Designing a minibinder for the exodeoxyribonuclease VII small subunit

The target is the small subunit of bacterial exodeoxyribonuclease VII, an enzyme that degrades single-stranded DNA. The site is a long, mostly helical surface where aliphatic side chains mix with acidic ones.

Target sequence: MSAKKNTEPGYREATEEIDAILNRIEDSREIDVDALADDVERAAELLQICGDRLKKAELRVQEVAERLVSEDEANDPDAESENP

The binder has 75 residues and meets this site with two helices.

Starting sequence: SIVKILEILVEKQLRKTKAKEKVVKEIFKRDPGGKAKKLKKAAKEILALLIDLLKIYIRLYIRVKRRVEEIENNN

Backbone model:
């Protein structure tokens, strides 16, 4: 991953890379602190990417759900609830 | 330590997953007629993905903890 957010792995690509990292940690026969730290750092980065993508989707779903429960059934959805 | 940091991350992810489970439960409770079918499906899929992430955090924690213990035992 570059210093700028230019090309970021998708959710599926990130989880596949995380799985490879976990398998490497499990299969490694060397006790190498630097390699372990690099693997953990990369895995944490990928997990954050996955979490951010899910957070965006979760917020969108939650907004729709709140509208369905609270206001959408009783009112005209085209207008804000109150005009200043 | 790295192990403690990962433990905190696991706890944080667990709380997120439980919070999402509550939201999904409310969606199903408040739409008994099923008029938001795609919303319900999306919410369940998001919850499943959060559970998968939690499992990954736990796997990472367990494996890193084992490696740290090996290093501390000088093996």

All structures and effects on binding here are computed rather than measured, with each outcome reflecting how a structure prediction model rates the interface. Each variant is compared with the parent sequence, meaning the best design so far.

1. Q: What does L53Y, in the binder's second helix, do? A: Predicted affinity falls. Leu53 rests against target Tyr11, Cys50 and Leu54. Tyrosine gives up Tyr11, reaches Gly51 and Leu47, and hydrogen bonds to the Leu47 backbone. The added contacts bring no net benefit, perhaps because the ring fits this space less well than leucine.

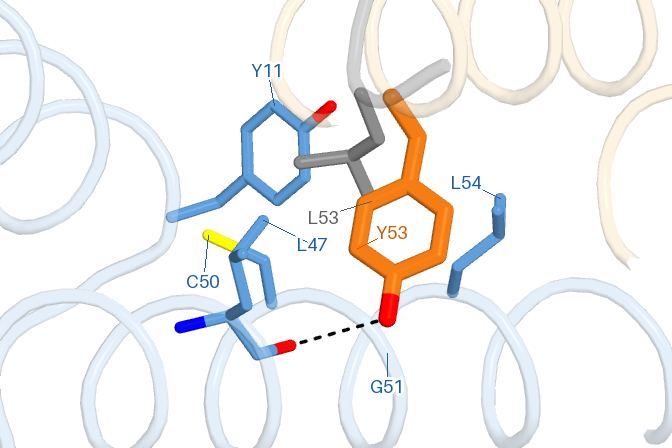
L53Y beside target Tyr11, Leu47, Cys50, Gly51 and Leu54, with the old side chain gray, the new one orange and target residues blue. These views use one predicted model apiece and draw its polar contacts as dashes; the discussion ignores those that don't recur across predictions.

2. Q: How does Y57K, one turn further along, fare? A: Predicted affinity holds steady, so the parent sequence stays. Lysine touches target Leu47 as tyrosine does, suggesting that its aliphatic stem can stand in for the ring.

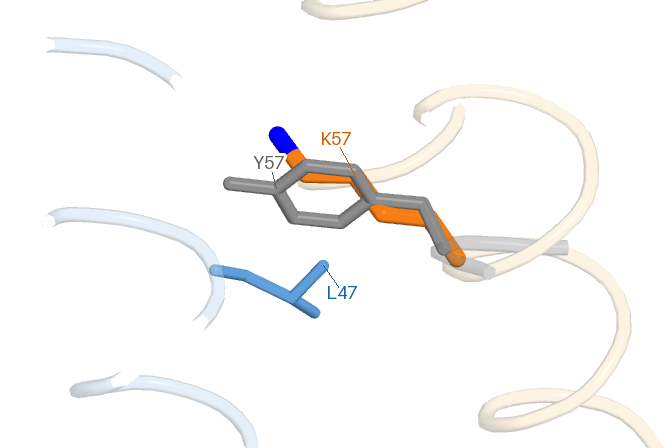
Y57K with target Leu47.

3. Q: What follows from I2V, at the start of the first helix? A: There is no real change in predicted affinity. Valine is one carbon smaller than isoleucine but still reaches target Val40, so that carbon seems dispensable. The parent sequence keeps Ile2.

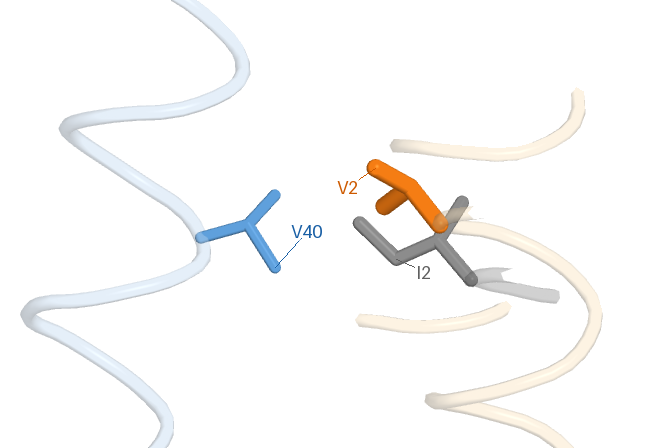
I2V next to target Val40.

4. Q: What about R30N, late in the first helix? A: Predicted affinity stays level, and the substitution is left behind. Arg30 lies against target Val69, whereas the shorter asparagine finds no lasting partner. That contact apparently contributes little.

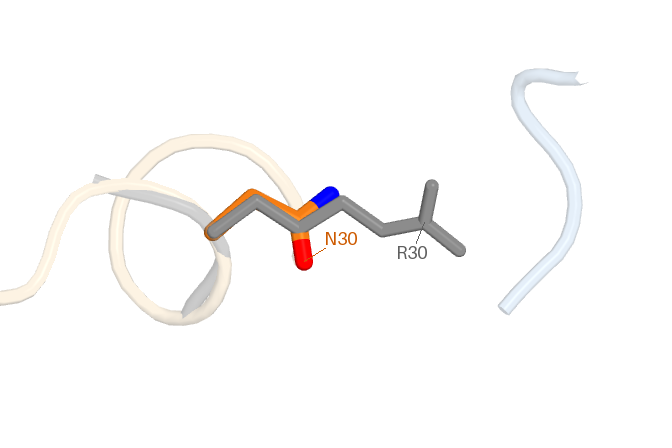
R30N, with the old binder laid onto the new pose and no target residue near enough to draw.

5. Q: How does I56V in the second helix compare? A: It leaves predicted affinity about the same and is not kept. Valine retains isoleucine's contact with target Leu47 and adds Ile18. Nearby, binder Leu53 trades target Tyr11 and Leu54 for Leu47, so gains and losses may cancel.

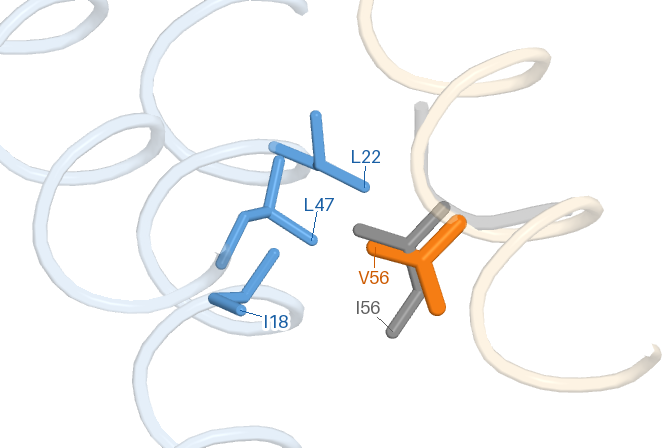
I56V among target Ile18, Leu22 and Leu47.

6. Q: Back in the first helix, what does R30M do? A: Predicted affinity is essentially unchanged, and Arg30 stays. Although hydrophobic, methionine does not maintain arginine's contact with target Val69. As with asparagine, losing it has no evident cost.

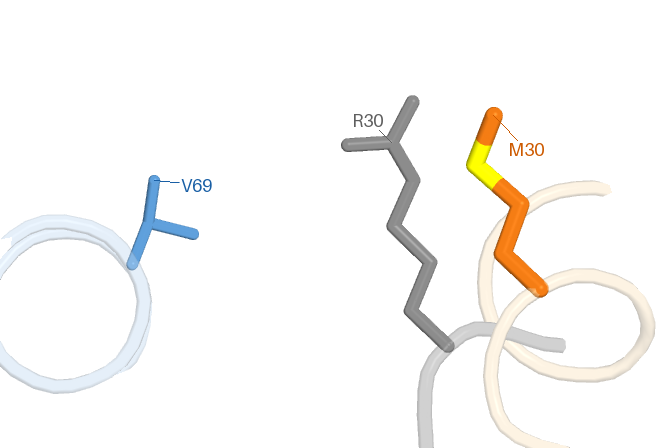
R30M with target Val69.

7. Q: What happens with Y57E in the second helix? A: Predicted affinity neither rises nor falls appreciably, so Tyr57 remains. Glutamate keeps the contact with target Leu47, while binder Ile56 shifts from that leucine to target Thr15. Aromatic, basic and acidic side chains all appear acceptable at position 57.

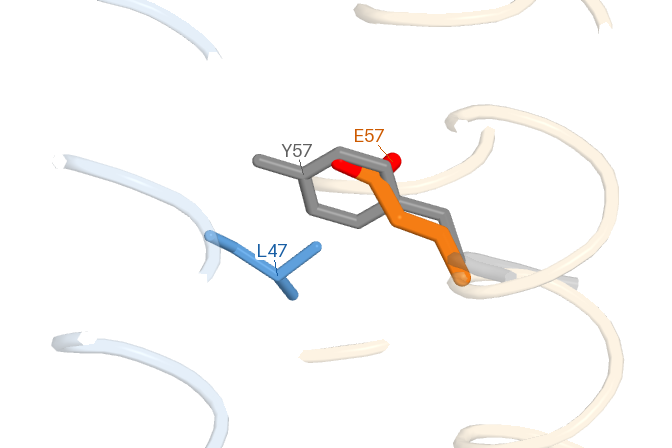
Y57E beside target Leu47.

8. Q: What is the effect of K20Y in the first helix? A: Predicted affinity rises sharply, and this variant becomes the parent sequence. Both lysine and tyrosine lie against target Glu58, and binder Leu50 now touches that glutamate too. A broad, rigid ring may cover the glutamate's aliphatic stem better than a flexible chain does.

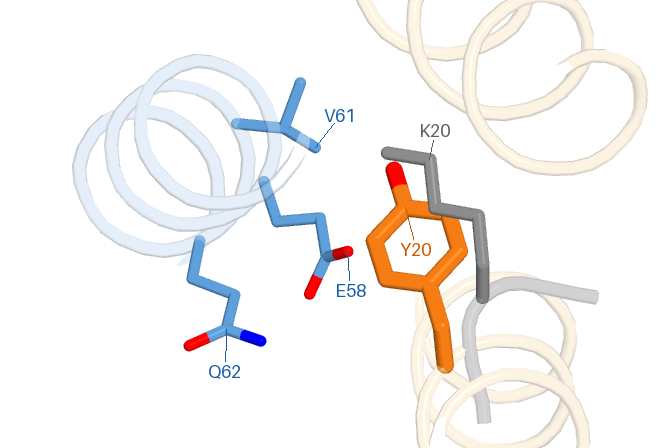
K20Y with target Glu58, Val61 and Gln62.

9. Q: How does Y20R fare at the same position? A: Predicted affinity falls steeply, so Tyr20 stays. Arginine keeps the contact with target Glu58 and adds a salt bridge to it. With both lysine and arginine well behind tyrosine, ring packing seems to matter more here than complementary charge.

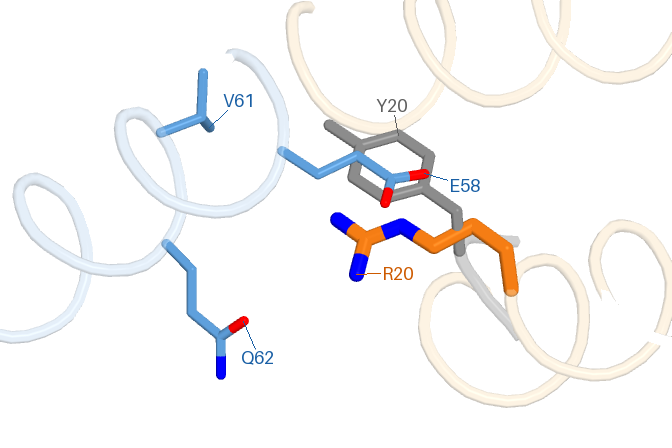
Y20R with target Glu58, Val61 and Gln62.

10. Q: What comes of L53M in the second helix? A: Predicted affinity falls. In this parent sequence, Leu53 touches target Cys50 and Leu54. Methionine keeps both and extends to Leu47 and Gly51, as tyrosine does. Longer reach again fails to pay, which suggests a preference for leucine's compact shape.

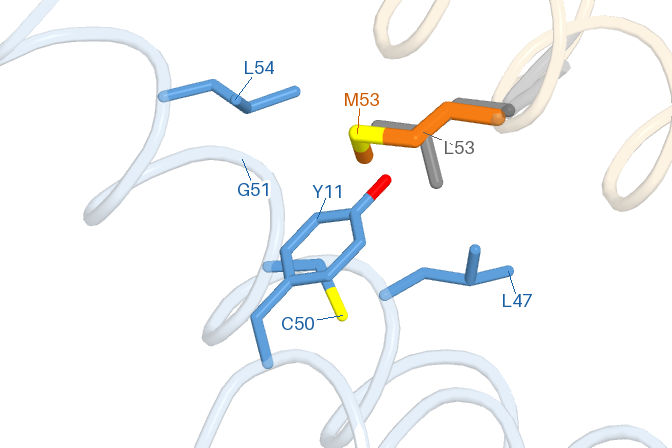
L53M among target Tyr11, Leu47, Cys50, Gly51 and Leu54.

11. Q: What does L6Y, early in the first helix, change? A: It brings a large fall in predicted affinity. Tyrosine preserves leucine's contact with target Val40 and adds hydrogen bonds to the backbone of Val40 and Ala44. These contacts do not explain the loss, though a bulky, polar-tipped ring may be hard to accommodate on this aliphatic patch.

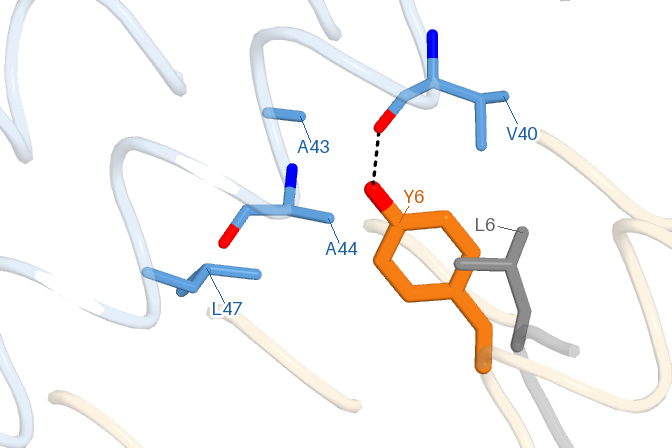
L6Y near target Val40, Ala43, Ala44 and Leu47.

12. Q: How does the second helix take I46F? A: Predicted affinity falls a long way. Ile46 sits against target Ala57, and phenylalanine spreads onto Leu54 and Glu58 as well. Elsewhere, despite some new contacts, binder Leu6, Ile27 and Leu50 part from target Val40, Ala65 and Glu58, respectively. The ring may alter how the whole binder is seated.

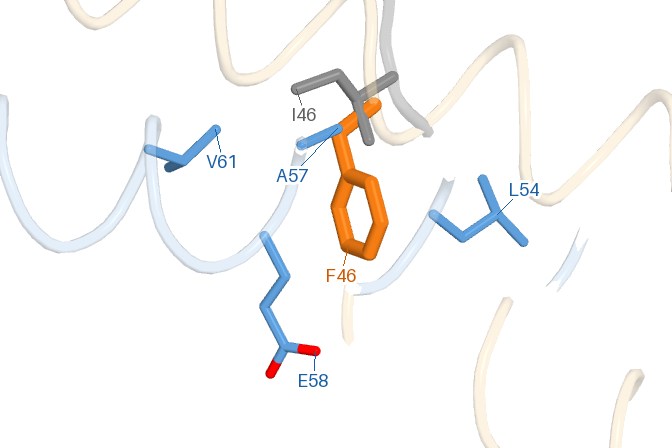
I46F with target Leu54, Ala57, Glu58 and Val61.

13. Q: What about I71M, near the binder's C terminus? A: Predicted affinity is much as before, and Ile71 is retained. Isoleucine touches target Ile31 and Val33, while methionine meets only Val33. This end of the interface seems to tolerate some loss of packing.

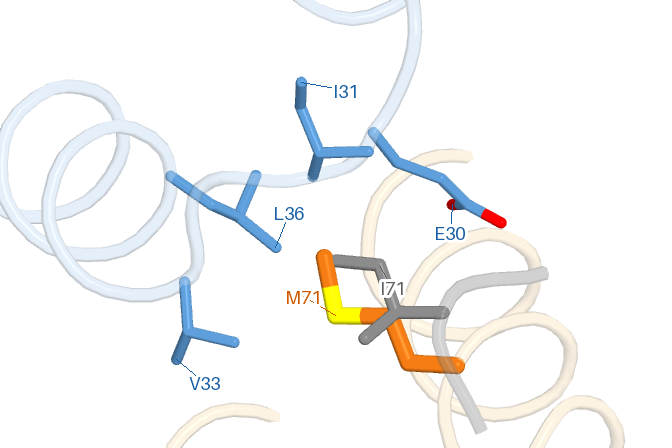
I71M near target Glu30, Ile31, Val33 and Leu36.

14. Q: What results from L53I, midway along the second helix? A: Predicted affinity falls sharply. Isoleucine keeps leucine's contacts with target Cys50 and Leu54 and adds Tyr11, so the contacts alone offer no explanation. Branching next to the backbone may fit poorly here. Together with tyrosine and methionine, this points to a need for leucine's particular shape.

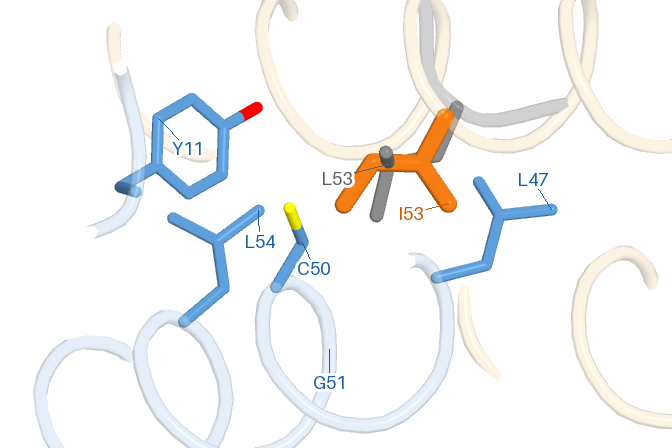
L53I among target Tyr11, Leu47, Cys50, Gly51 and Leu54.

15. Q: What does L50E do, one turn earlier? A: Predicted affinity rises, and Glu50 joins Tyr20 in the parent sequence. Like leucine, glutamate lies against target Leu54 and Glu58, but it puts a negative charge near Glu58, which would normally be unfavorable. Binder Lys16 gains a hydrogen bond to the backbone of target Gly51, yet the contacts give no firm reason for the rise.

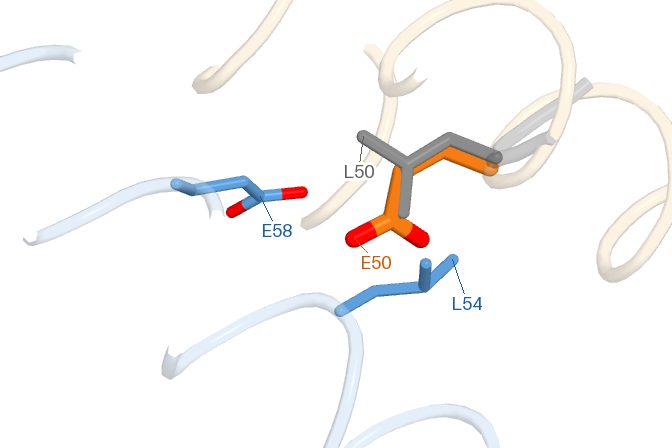
L50E beside target Leu54 and Glu58.

16. Q: How does the neighboring substitution L49D fare? A: Predicted affinity stays about where it is, and Leu49 remains. Leucine touches target Tyr11 and Leu54, and aspartate keeps only Leu54. Reaching Tyr11 from this position appears optional.

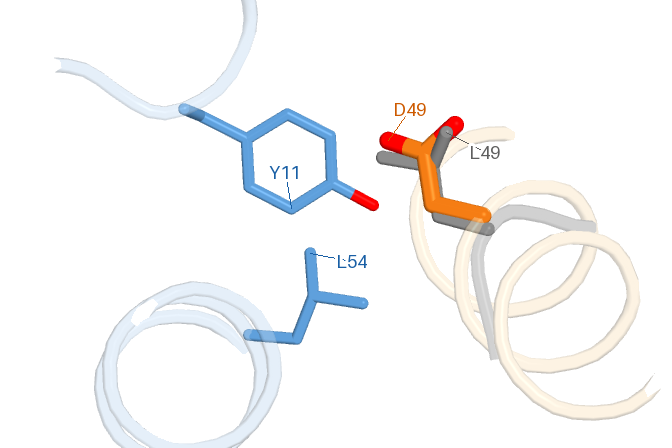
L49D with target Tyr11 and Leu54.

17. Q: What follows from R63N, later in the second helix? A: Predicted affinity shows no clear shift, so Arg63 stays. Its salt bridge with target Glu26 gives way to a hydrogen bond from asparagine. Binder Arg59 also forms a new salt bridge with Glu26, which may compensate.

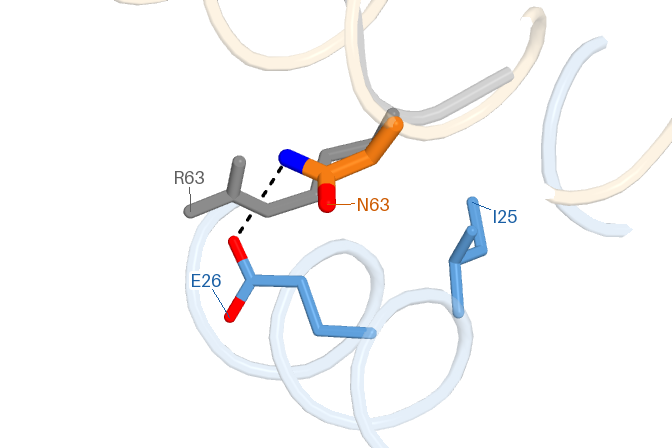
R63N beside target Ile25 and Glu26.

18. Q: What is the effect of K35G, in the loop between the binder's helices? A: Predicted affinity holds level, and the parent sequence stands. Glycine loses lysine's salt bridge with target Asp72, and the hydrogen bond from binder Lys16 to target Gly51 also disappears. Neither interaction seems essential.

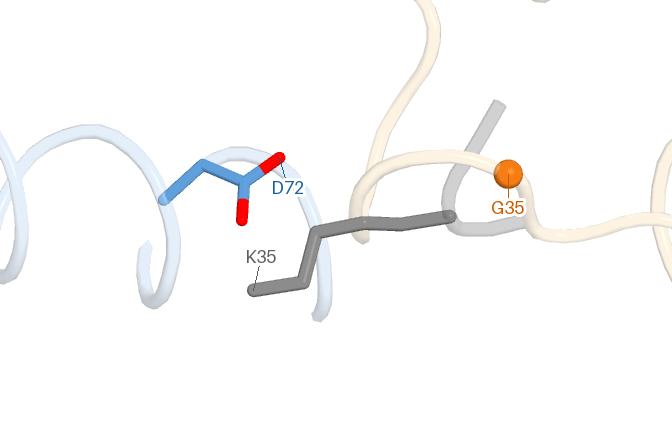
K35G with target Asp72.

The best design overall carries K20Y/L50E. Its predicted affinity is far above that of the starting sequence, and its interface is modelled with confidence.

Final sequence: SIVKILEILVEKQLRKTKAYEKVVKEIFKRDPGGKAKKLKKAAKEILALEIDLLKIYIRLYIRVKRRVEEIENNN

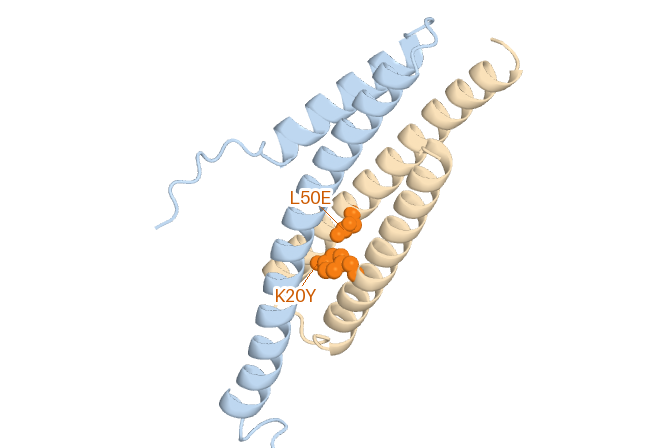
The final complex, with the target pale blue, the binder pale orange and the K20Y/L50E side chains as orange spheres.

The predictions favor a binder that lays a long, mostly aliphatic face along this target. Binder Leu6 meets target Val40, Ile46 meets Ala57 and Glu58, and Leu53 meets Cys50 and Leu54. Binder Ile27, Leu39, Leu60 and Val64 extend that face, though no variant tests them. Around target Glu58, the favored binder residues are tyrosine at position 20, which gives the largest predicted gain, and glutamate at 50.

Binder positions 2, 30, 35, 49, 56, 57, 63 and 71 tolerate the substitutions tried without benefiting. The predictions argue against aromatic replacements at 6, 46 and 53, methionine or isoleucine at 53, and a basic side chain at 20. Overall, they appear to reward side chains of the fitting shape more than additional hydrogen bonds or salt bridges.